User: The target is a DNA-binding ferritin-like protein of the Dps family, from Micromonosporaceae.
Target sequence: MGIQDIVEGKKQWRAHVARVKALPPDYQIVYKEMQKYLFKVGPIDLADGRLLPEIVDFFEEGVASGKGVLELIGKDVAAFCDDLIKDTRTYADVYQESISANPGTAEK
Starting nanobody, the first running best: EVQLVESGGGVVQPGGSLRLSCVASRISLRLREIAWYRQTPGNQRDWLATIRGIGTKDYADSVKGRFTVSRDNAKNTVYLQMNSLRPEDTALYYCRDKRLDYWGQGTLVTVSS
Structures and outcomes alike are computed here: each verdict rests on a predicted interface, not on a measured affinity.

User: Step one is R30V, in the binder's CDR1. What does R30 touch, and does V30 give the target a stronger partner than the running best?

Advisor: The starting design has no pose reliable enough to show what R30 touches. As for the outcome: no, V30 is predicted to make a weaker partner. Its own pose is just as unclear, so contacts can't explain the drop. The starting design stays. Residues are numbered sequentially along each chain.

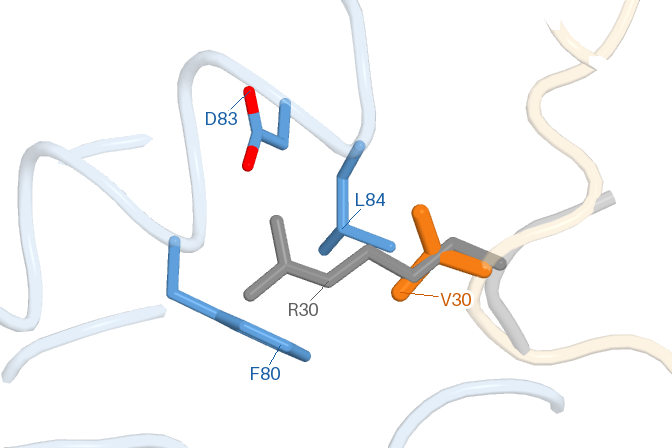
R30V in close-up, old side chain gray, new one orange and target residues F80, D83 and L84 blue, with the old binder laid onto the new pose. In every panel, a dashed line is a polar contact in that particular model; the description keeps to bonds found in a majority of the models.

User: Step two keeps the position but uses a polar side chain: R30N. Does it cost us anything in binding to the target?

Advisor: R30's contacts are still unreadable in the running best. Yes, some binding is predicted to be lost. N30 has no dependable pose either, so the reason stays open. Like valine, though, asparagine lacks arginine's positive charge. The starting design stays.

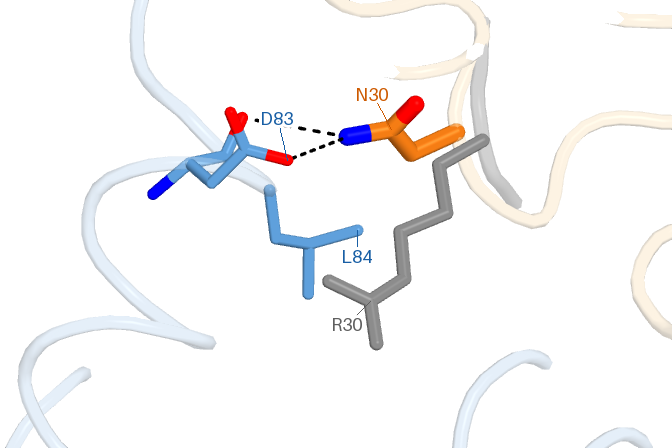
R30N beside target residues D83 and L84, with the old binder laid onto the new pose.

User: Step three moves to CDR2 with G53F, a large aromatic ring where there was no side chain. Stronger or weaker?

Advisor: G53 has no readable contacts to lose. The predicted word is weaker. F53 can't be placed with confidence, so the contacts offer no explanation. The starting design remains the running best.

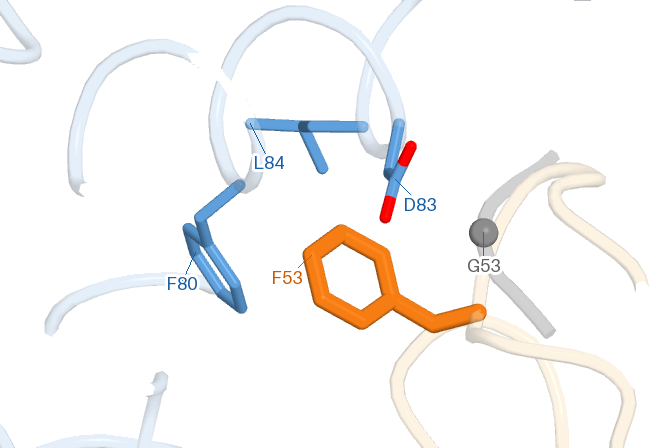
G53F beside target residues F80, D83 and L84.

User: Step four makes three replacements at once: L31F and R32M in CDR1, and G53T in CDR2. In which direction do they push binding?

Advisor: None of the three old residues has a readable contact. The predicted push is upward, and by a large margin. A clear pose now appears: the binder's F31 nestles among the target's E54, I55, F58, F80 and L84, T53 only grazes D83 and K86, and M32 makes no lasting contact. An aromatic ring plausibly suits that largely greasy patch, but the three arrived together, so the gain can't be assigned to one. All three are carried forward.

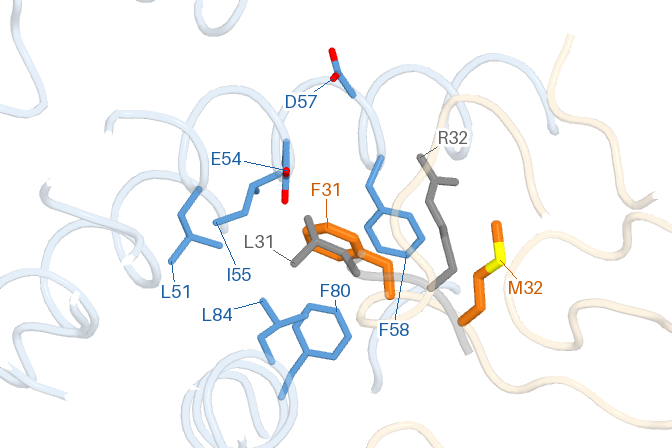
L31F and R32M beside target residues E54, I55, F58, F80 and L84.

User: Step five is S28G in CDR1. S28 just brushes the target's E54. Does losing its side chain enhance binding?

Advisor: No, binding is predicted to be essentially unaltered. G28 has no steady contact with the target, and F31 loses its touch on F80, yet the balance hardly moves. S28 probably contributed little to begin with. The running best keeps S28.

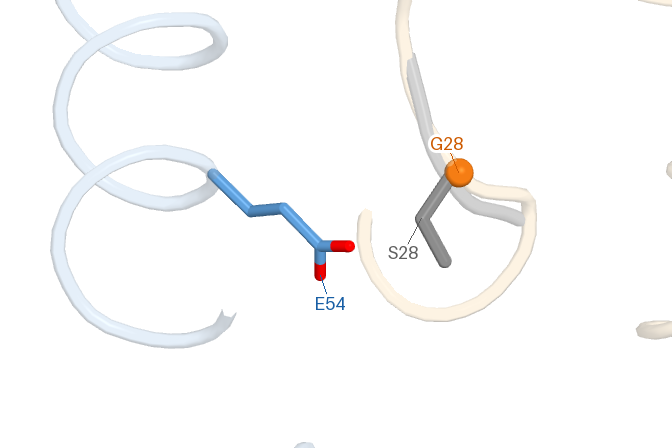
S28G beside target residue E54.

User: Step six combines R30K in CDR1 with L100V and Y102F in CDR3. In the running best, R30 forms salt bridges with the target's D45 and E54 and lies against L84; L100 sits against F58, E61 and L72; Y102 hydrogen-bonds to E61 and S65. Worth it?

Advisor: Probably not; binding is predicted to fall. K30 keeps E54 and L84 but loses D45. V100 loses L72, though its backbone gains a hydrogen bond to S65. F102 has no steady contact, as expected of a ring without tyrosine's hydroxyl. The loss can't be divided among the three, and none is kept.

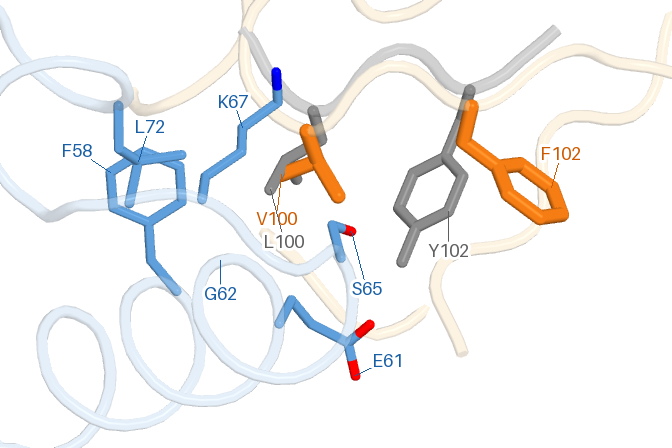
L100V and Y102F beside target residues F58, E61, S65 and L72.

User: Step seven is Y102R alone. Y102 still hydrogen-bonds to the target's E61 and S65. Is R102 a stronger partner than the running best?

Advisor: Yes, a stronger one is predicted. R102 keeps the hydrogen bond to S65 and forms a salt bridge with E61, and the backbone of the binder's V2, in the framework, now hydrogen-bonds to E61 as well. A positive charge facing an acidic residue is the likely benefit. R102 joins the running best.

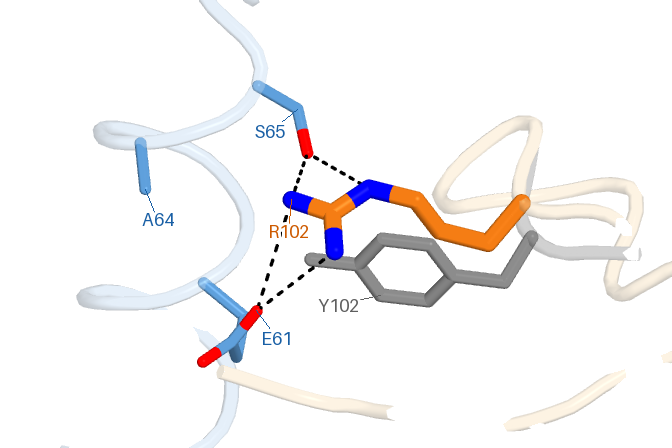
Y102R beside target residues E61, A64 and S65.

User: Step eight returns to R30V, now in a design with a clear pose. R30 pairs with the target's D45 and E54 and rests on L84. Does the replacement cost binding?

Advisor: Yes, a loss is predicted. V30 keeps only a faint touch on L84, and both salt bridges disappear. An uncharged side chain cannot answer those two acids, which probably explains the drop. R30 stays.

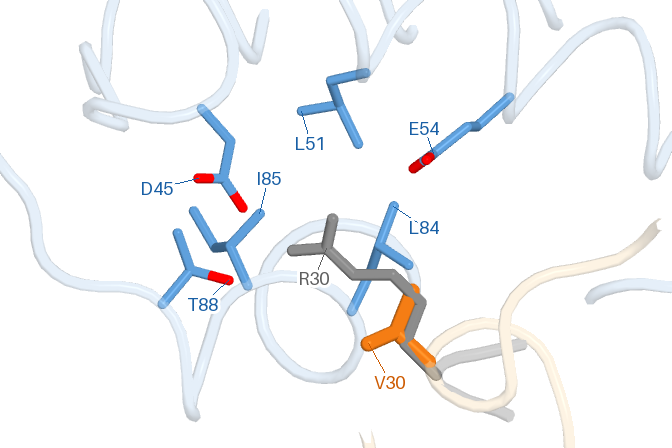
R30V beside target residues D45, E54 and L84.

User: Step nine brings R26N in CDR1 with T53K and I54W in CDR2. R26 forms a salt bridge with the target's E61, T53 grazes D83, and I54 sits against D83 and K86. Stronger or weaker?

Advisor: Weaker, and by a wide margin in the prediction. K53 does gain ground, hydrogen-bonding to the backbone of D83 and L84 and resting on L84, while W54 lies against K86 and D87. But N26 has no steady contact, V2's backbone bond to E61 goes, and I27 no longer touches D57 or E61. Losing the charge opposite E61 may matter most, though the trio can't be untangled. The running best is unchanged.

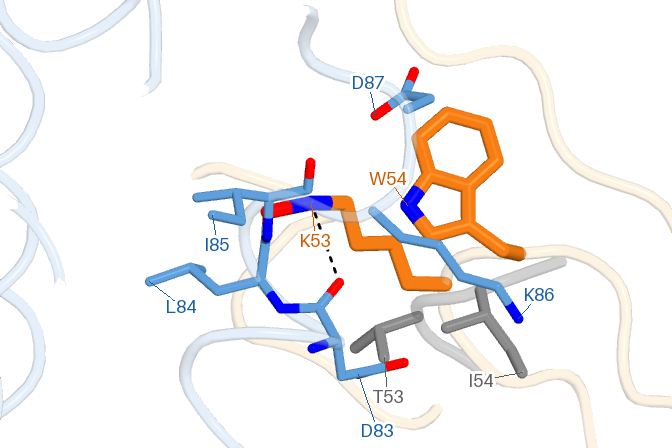
T53K and I54W beside target residues D83, L84, K86 and D87.

User: Step ten is R26H in CDR1 plus L100I and D101R in CDR3. R26 pairs with the target's E61, L100 lies against F58, E61 and L72, and D101 lightly touches K67. Which way does binding go?

Advisor: Downward, steeply, by prediction. The pose itself becomes unreliable, so no new contacts can be read and no single replacement can be blamed. One possible contributor is D101R, which would put a positive charge near K67, also positive. All three are dropped.

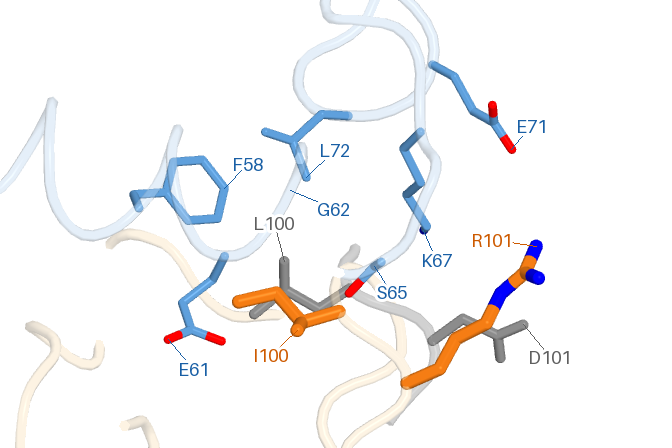
L100I and D101R beside target residues F58, E61, K67 and L72.

User: Step eleven is F31L alone. F31 fills the space between the target's E54, I55, F58, F80 and L84. Does leucine there enhance binding?

Advisor: No, it is predicted to reduce it. L31 still meets E54, F58, F80 and L84 but loses I55. Leucine is greasy too, so the smaller, non-aromatic side chain probably just fills the site less well. F31 stays.

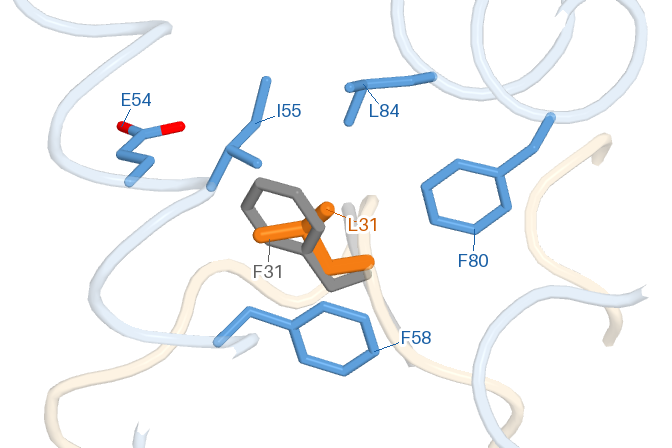
F31L beside target residues E54, I55, F58, F80 and L84.

User: Step twelve puts an acid at the same place: F31E, in exchange for those same five contacts. Worth it?

Advisor: Probably not; a large fall is predicted, and the clear pose is lost with it. A negative charge is a poor match for a mostly greasy surface that also holds the acidic E54, which is the likely reason. F31 stays.

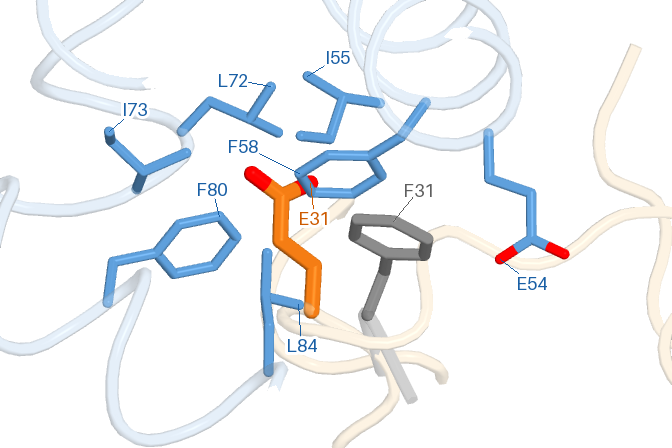
F31E beside target residues E54, I55, F58, F80 and L84, with the variant laid onto the earlier design's pose.

User: Step thirteen joins I27L and F31Q in CDR1 with I54A in CDR2. I27 lies against the target's D57, F58 and E61, F31 has its five contacts, and I54 meets D83 and K86. Is this a stronger partner than the running best?

Advisor: No, a far weaker one is predicted. L27 keeps all of I27's contacts. A54 keeps D83 but not K86, while T53 settles against D83. Q31 hydrogen-bonds to the backbone of E54 but touches only F58 and L84 besides. Trading the aromatic ring for a polar chain is the likeliest cause, though the three came together. None is kept.

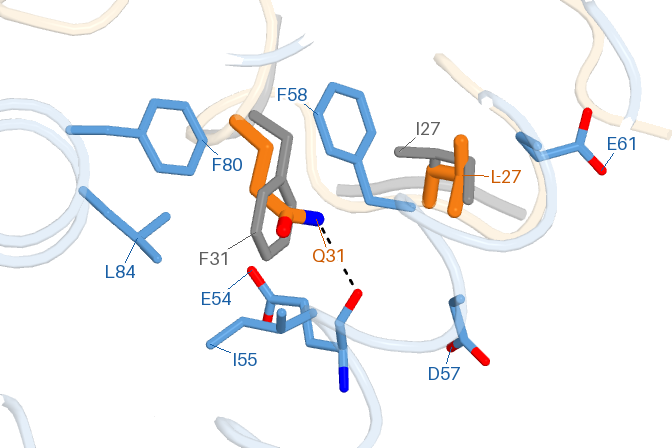
I27L and F31Q beside target residues E54, D57, F58, E61 and L84.

User: Step fourteen is R99K in CDR3. R99 lies across the target's F58 and F80. Does keeping the charge but changing the side chain cost any binding?

Advisor: Yes, a loss is predicted. K99 still rests on F58 but no longer reaches F80. The positive charge survives, so it is evidently not enough by itself; the lost contact with F80 is the likely reason. R99 stays.

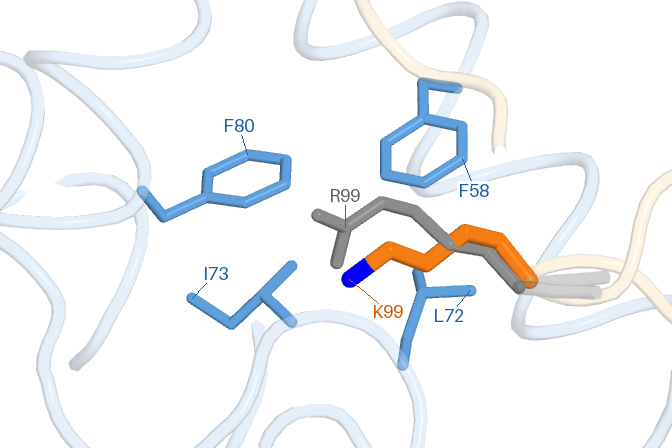
R99K beside target residues F58, L72 and F80.

User: Step fifteen is I54G, which removes a greasy side chain in CDR2 that sits against the target's D83 and K86. Stronger or weaker?

Advisor: Stronger, by prediction. G54 only skims D83 and K86, while the neighboring T53 now rests against D83. Direct contact at 54 shrinks, so the contacts don't fully explain the gain; less bulk may let T53 sit closer. G54 enters the running best.

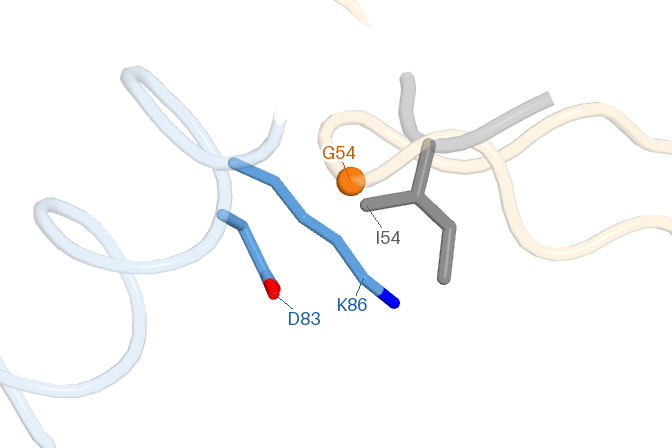
I54G beside target residues D83 and K86.

User: Step sixteen is R99W. In the running best, R99 covers the target's F58 and F80 and its side chain hydrogen-bonds to the backbone of L72. In which direction does tryptophan push binding?

Advisor: Downward, and far, by prediction. W99 touches L72 but neither phenylalanine, and L100 loses its own contact with L72. The bulky ring probably fits this spot poorly. R99 stays.

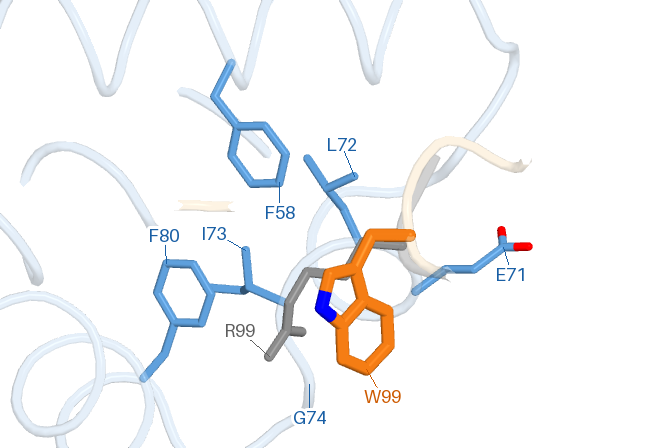
R99W beside target residues F58, L72 and F80.

User: Which design finishes as the overall best?

Advisor: The one from step fifteen, carrying L31F, R32M, G53T, Y102R and I54G. It is predicted to be far stronger than the start, with a clear pose.
Final sequence: EVQLVESGGGVVQPGGSLRLSCVASRISLRFMEIAWYRQTPGNQRDWLATIRTGGTKDYADSVKGRFTVSRDNAKNTVYLQMNSLRPEDTALYYCRDKRLDRWGQGTLVTVSS

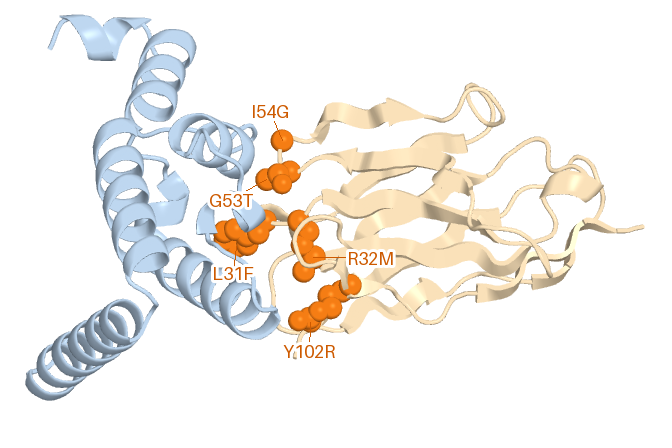
The whole final complex, target pale blue and binder pale orange, with side chains that differ from the start as orange spheres.

User: So what does this target want from a binder?

Advisor: The predictions favor a greasy anchor ringed by positive charges. The anchor is position 31, which wants an aromatic side chain among the target's E54, I55, F58, F80 and L84: leucine is weaker there, glutamate far weaker, and glutamine fell with its group.

Around it, arginines meet the target's acids. R30 faces D45 and L84; valine and asparagine are both weaker there, and lysine fell only in a group. R102 serves E61 and S65 better than tyrosine. R26 also pairs with E61, but both of its replacements came in losing groups, so its own weight is unproven. R99 is more than a charge: it spans F58 and F80, and neither lysine nor tryptophan does that.

L100 and I27 add greasy contact around F58 and E61, though neither was tested alone. In CDR2, glycine at 54 beats isoleucine, and T53 sits well against D83, while phenylalanine at 53 weakened the starting design. Position 28 seems to matter little.

What the predictions advise against is an acid or a smaller side chain at 31, loss of charge at 30, and bulk at 99.